Researcher: The target is a GntR-family regulatory protein from Micromonospora, possibly a single domain of it. The site is mostly helical, with some loop and strand residues.

Target sequence: MATRPPHYRRVADDIEGKIRSGEYPSGHQLPSVSEIGEIYHVARSTAYRAVKELHERNLVYGQQGQGVFVIEDLDDARPQQD

Starting 70-residue minibinder: PPPDTPERRRMRRIVYRIMQAFMGAWLVEREKASPAERRRLNRTLRMLLRLAARYEDKNGADDVAAEEDD

A model of the two together, with the target as the first chain:
């Protein structure tokens, strides 16, 4: 009897992986919430929850009227390692 | 599941417009918000997300149910 993660958590984890691999570079604009919903085949509310989750993880920030962006300094999102 | 009437689609669009405004404010306000203001914005956003899920397909509703169970 295993607890499966919510859809929004899976989406947030996948986007975080792309951020950390450099597929979404620092300062890069992420797909819109609508586009995230289409890419991952989830409801728009789920895409909003995923963006909220990424923001709570300190991986993204918003700019008024411009969208959601990867943070400029990924070292704040995880400890610096050699 | 409820039929997707024109009225239901209109309500969904209204909720999405409100969601877009609150998410934008939430993402900007985090740097300047007081703890009390942040708590109010988070609560409002959570309520709007639950409301949006009620007007969406089963995937949105499943996320709300799983989150509440966990």
């Amino acid at each position: 009897m295993a607890t499966r993660p919510p859809h929004y958590r899976r989406v947030a984890d996948d986007i975080e992986g792309k951020i950390r691999s450099g597929e979404y570079p620092s300062g890069h604009q992420l797909p819109s919430v609508s586009e995230i919903g289409e890419i991952y085949h989830v409801a728009r509310s789920t895409a909003y929850r995923a963006v909220k989750e990424l923001h709570e993880r300190n991986l993204v920030y918003g700019q008024q009227g411009q969208g959601v962006f990867v943070i400029e300094d990924l070292d704040d999102a995880r400890p610096q390692q050699d | 599941p409820p039929p997707d009437t024109p009225e239901r689609r209109r309500m969904r669009r209204i909720v999405y417009r409100i969601m877009q405004a609150f998410m934008g404010a939430w993402l900007v306000e985090r740097e300047k918000a007081s703890p009390a203001e942040r708590r109010r914005l988070n609560r409002t956003l959570r309520m709007l997300l639950r409301l949006a899920a009620r007007y969406e397909d089963k995937n949105g509703a499943d996320d709300v149910a799983a989150e509440e169970d966990d």

Modeller: Every structure here is modelled, and every verdict on binding is a prediction from the modelled interface rather than a measurement. Each mutant is compared with its parent, the best binder so far.

Researcher: Is A to P at position 21, with R to V at position 30, harmful or helpful?

Modeller: Very harmful, by prediction. In binder helix 1, A21 has no steady target contact, while R30 hydrogen-bonds to target H55. The mutant has no convincing pose. A mid-helix proline may distort the fold, but the pair obscures which substitution matters.

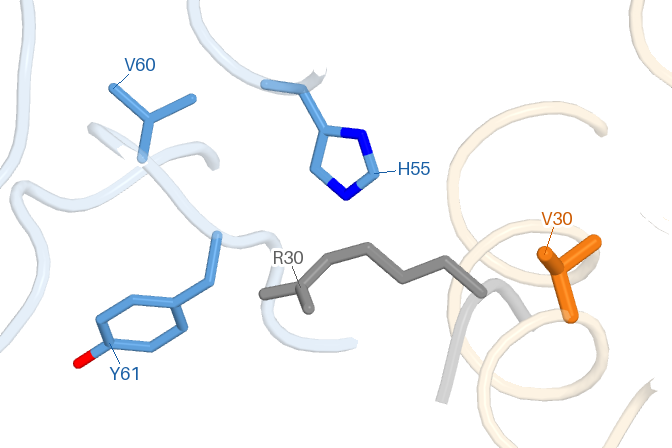
R to V at position 30, overlaid on the parent's pose near target H55, with the old side chain gray, the new orange and target residues blue. The close-ups each come from a single predicted structure, whose polar contacts are dashed; the text goes by what most predictions agree on, which may be fewer bonds.

Researcher: Is Q to V at position 20 tolerated?

Modeller: No, much predicted affinity is lost. Q20, in helix 1, only grazes target Y48, so its contacts don't explain why the mutant can't be reliably placed.

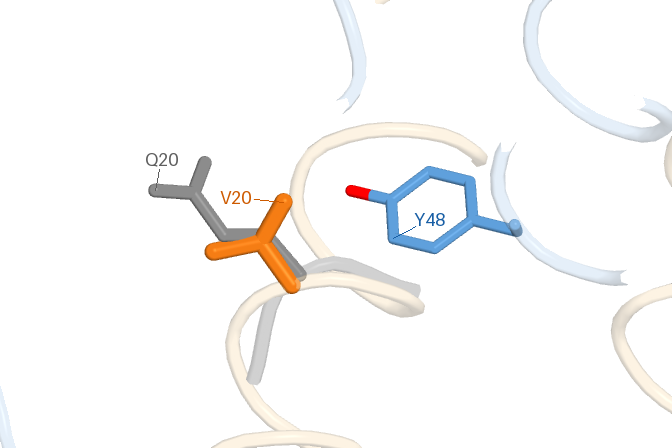
Q to V at position 20, overlaid on the parent's pose beside target Y48.

Researcher: Does L to A at position 49 reduce binding?

Modeller: Yes, predicted binding falls sharply. L49, in helix 2, rests against target S45 and R49. Alanine probably leaves a gap, and the pose becomes uncertain.

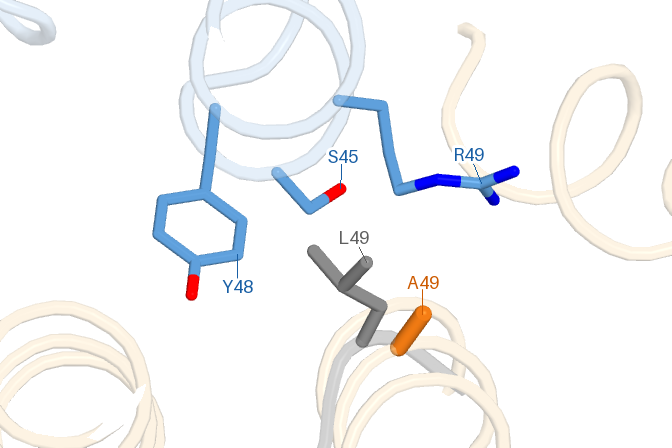
L to A at position 49, with target S45, Y48 and R49.

Researcher: Is M to A at position 23 a help or a hindrance?

Modeller: A major predicted hindrance. From helix 1, M23 lies against target Y48 and K52. Alanine is presumably too short to reach them, and no dependable pose emerges.

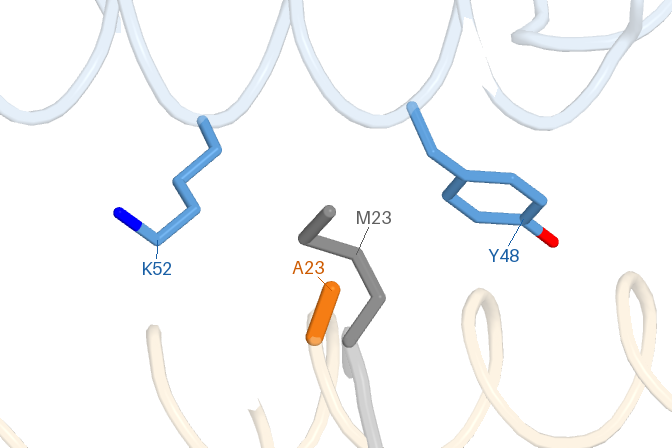
M to A at position 23, overlaid on the parent's pose beside target Y48 and K52.

Researcher: Does M to F at position 23 hurt binding?

Modeller: No, it is predicted to help. Phenylalanine keeps target Y48 and K52 and adds V51, suggesting that a broad nonpolar ring fills this patch better. This becomes the parent.

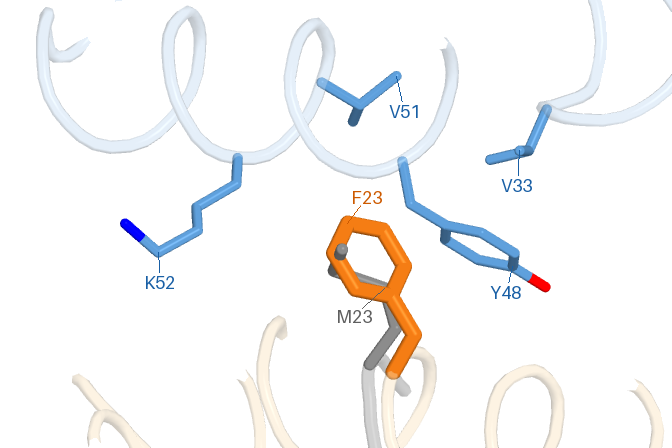
M to F at position 23, with target Y48, V51 and K52.

Researcher: Is E to S at position 67 harmful or helpful?

Modeller: Neither, by prediction, so the parent stays. In helix 3, salt bridges to target R49 and K52 give way to contact with target Y8. Such charge pairs may add little when water competes for them.

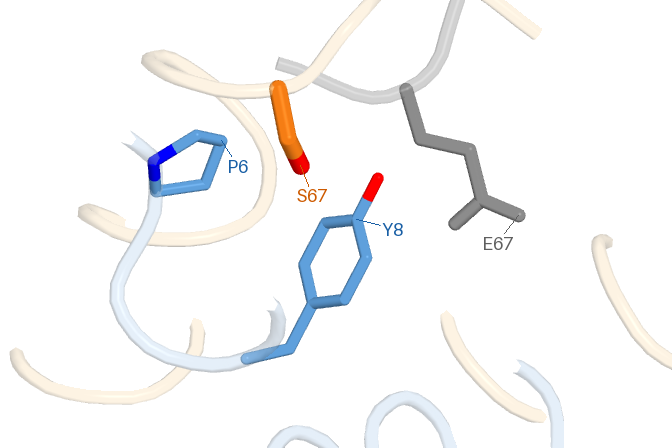
E to S at position 67 near target P6 and Y8, with the parent overlaid on the mutant's pose.

Researcher: Is A to G at position 53 tolerated?

Modeller: No, computed affinity drops steeply. A53 only brushes target S45, yet the mutant lacks a credible pose. Glycine's flexibility may destabilize binder helix 2.

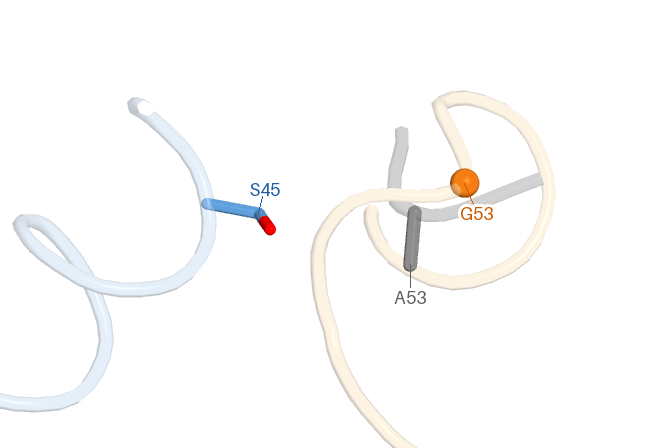
A to G at position 53, overlaid on the parent's pose beside target S45.

Researcher: Does A to T at position 66 reduce binding?

Modeller: No, predicted binding holds. This helix 3 position loses its contact with target P6, which therefore seems dispensable. The parent is retained.

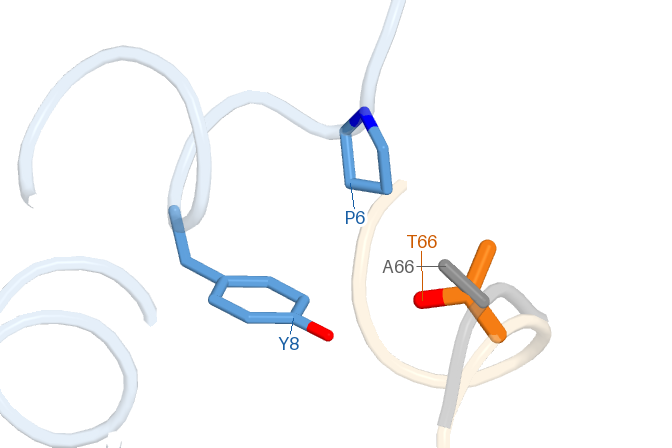
A to T at position 66, with target P6 and Y8.

Researcher: What is your verdict on L to H at position 27?

Modeller: Neither help nor hindrance in the model, so leucine stays. Both side chains reach from helix 1 to target H55 and G62, histidine's ring apparently covering similar ground. Binder F23 also loses touch with target K52.

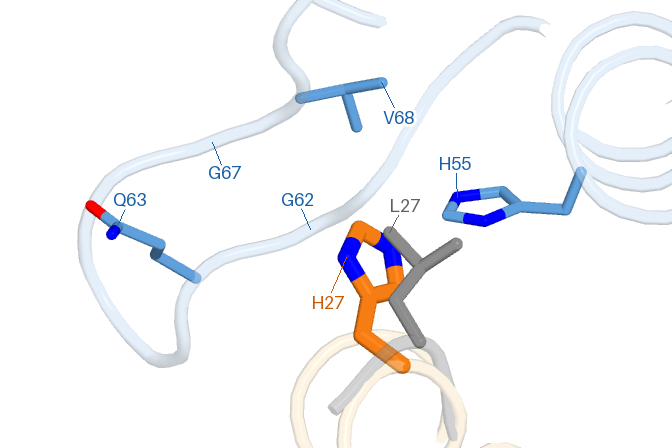
L to H at position 27, with target H55 and G62.

Researcher: Does E to D at position 56 hurt binding?

Modeller: No, predicted binding improves, and this becomes the parent. The loop residue still touches target A43 and hydrogen-bonds to the backbone and side chain of target S45. The shorter acid may draw the loop closer, since binder K58 now meets target V42 and A43, though binder L49 leaves target S45.

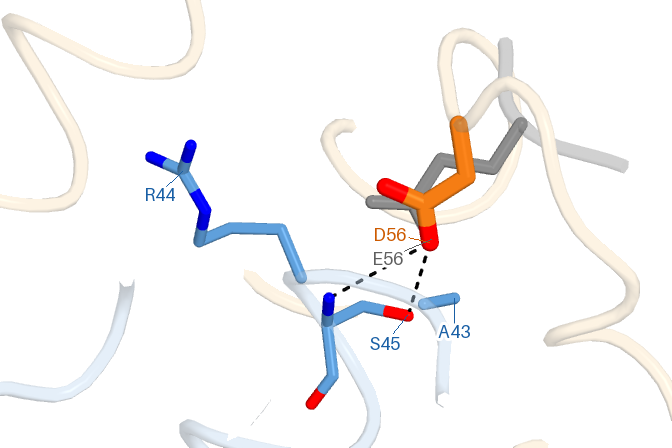
E to D at position 56, with target A43, R44 and S45.

Researcher: Is L to A at position 45, with A to L at position 66, harmful or helpful?

Modeller: Very harmful to the modelled complex. Position 45, in helix 2, still touches target K52, but position 66 loses target P6. Binder L49 also loses target Y48, binder K58 loses target V42, and binder D56 its bond to the target's S45 backbone. Since losing P6 is tolerated with threonine, I suspect the smaller residue at 45 or the extra bulk at 66.

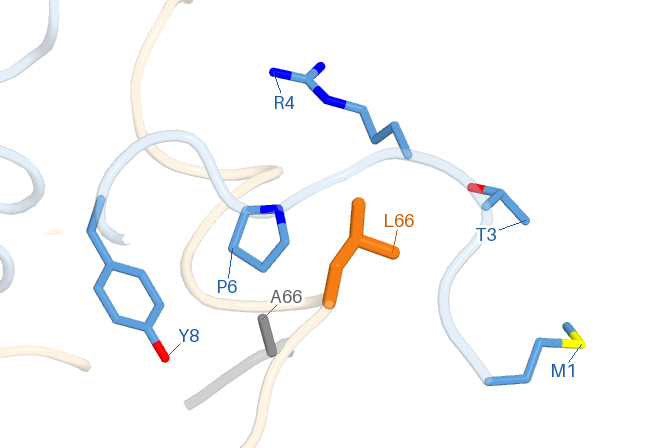
A to L at position 66, with target R4, P6 and Y8.

Researcher: Is M to V at position 19 tolerated?

Modeller: Yes, and predicted affinity even improves, making this the parent. Valine keeps helix 1 against target Y48. Its compact shape may make room for binder Y16, which gains contact with that ring and a hydrogen bond to the target's S45 backbone as binder D56 loses its own.

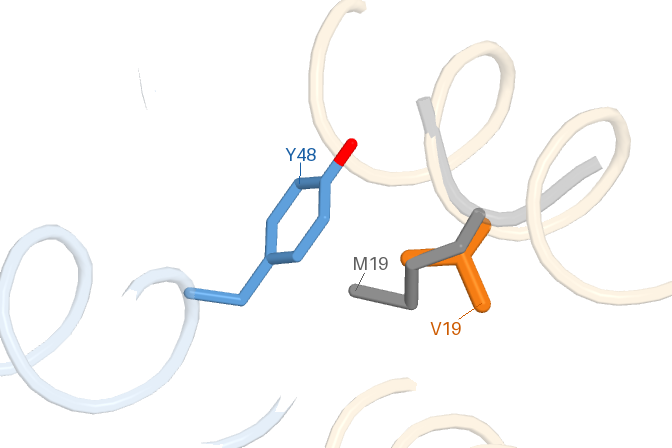
M to V at position 19, with target Y48.

Researcher: Does V to A at position 19, with V to L at position 64, reduce binding?

Modeller: Yes, greatly, by prediction. Position 19 loses target Y48, while position 64, in helix 3, still only skims target R49 and now also S45. Lost nonpolar packing at 19 is a plausible cause, but neither substitution is isolated.

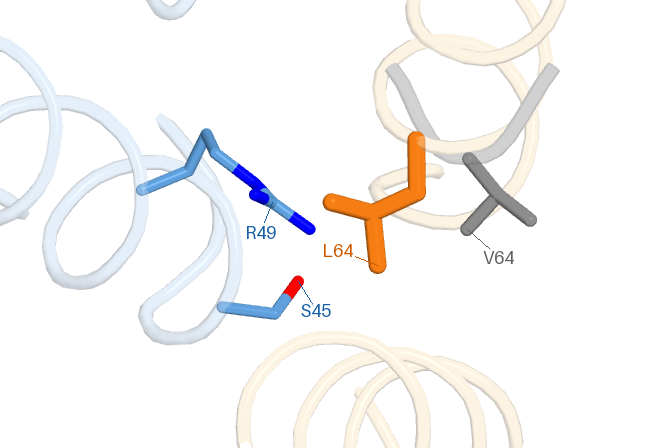
V to L at position 64, with target S45 and R49.

Researcher: Is E to P at position 31, with G to A at position 60, a help or a hindrance?

Modeller: A predicted help, and both carry forward. Late in helix 1, proline settles against target H55, which glutamate hardly reaches. Loop position 60 still only brushes target A43, S45 and T46, while binder K58 gains target H41. Alanine may stiffen the loop, but either substitution could be responsible.

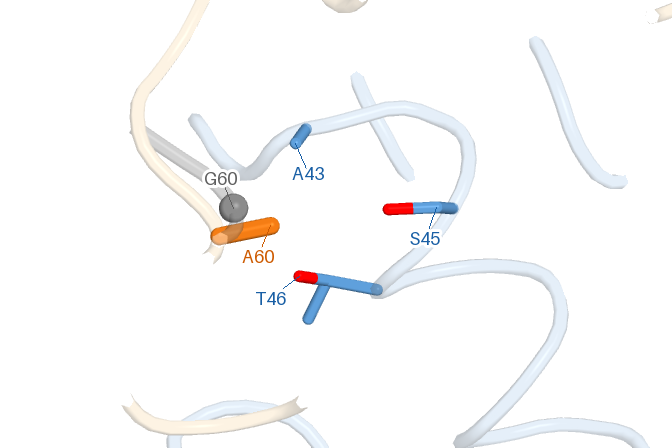
G to A at position 60, with target A43, S45 and T46.

Researcher: Does D to E at position 62 hurt binding?

Modeller: No, expected binding is essentially unchanged, and the parent stays. Either acid forms a salt bridge from helix 3 to target R4. Glutamate also touches target P6, without evident benefit.

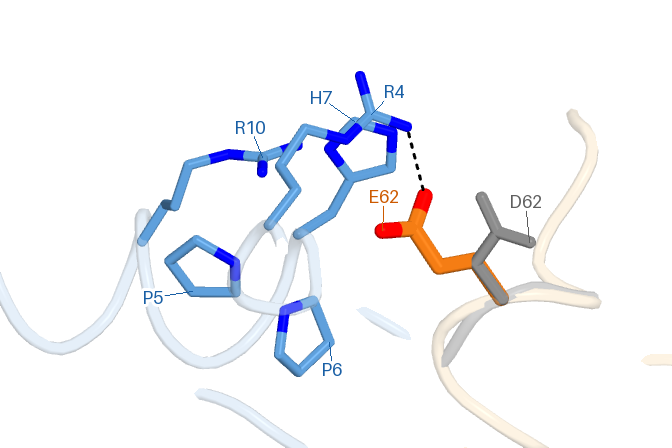
D to E at position 62, with target R4 and P6.

Researcher: Is R to V at position 30, alone, harmful or helpful?

Modeller: Roughly neutral in the model, so arginine stays. Valine keeps target H55 but loses target E56. Binder L27 loses its backbone hydrogen bond to H55, and binder Y16 gains packing against target S45. This points to proline at 21 as the earlier pair's problem, although the parents differ.

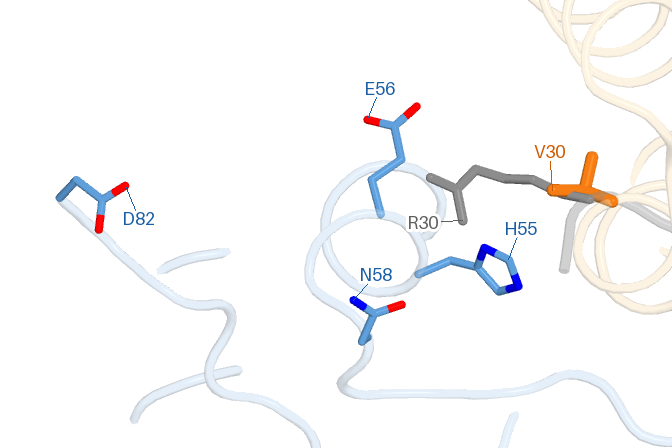
R to V at position 30, with target H55 and E56.

Researcher: Which design ranks highest?

Modeller: The one carrying V19, F23, P31, D56 and A60, predicted to bind far better than the start: PPPDTPERRRMRRIVYRIVQAFFGAWLVERPKASPAERRRLNRTLRMLLRLAARYDDKNAADDVAAEEDD

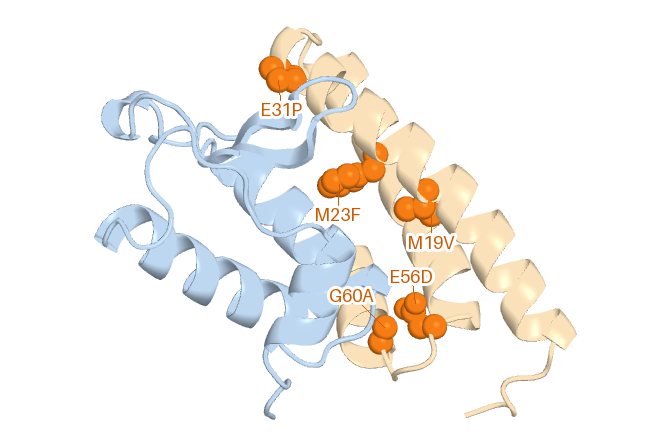
The final complex, with the target pale blue, the binder pale orange and side chains differing from the start as orange spheres.

Researcher: What does this target want from a binder?

Modeller: The predictions favor well-fitted nonpolar packing around target Y48, R49, V51 and K52, supplied by an aromatic ring at binder position 23, compact valine at 19 and leucine at 49, supported by Y16 and probably L45. Binder W26, L27, R30 and P31 surround target H55, with some latitude at 27 and 30.

For polar contacts, they favor a short acid at 56 facing target S45. Binder D63 hydrogen-bonds to target T46 and the backbone of H7 and Y8, though no mutant tests it. Either acid suits 62, and the charge at 67 seems optional.

They disfavor alanine at 23 or 49, valine at 20 and glycine at 53. Judging only from paired substitutions, they also caution against proline at 21 and alanine at 19 or 45.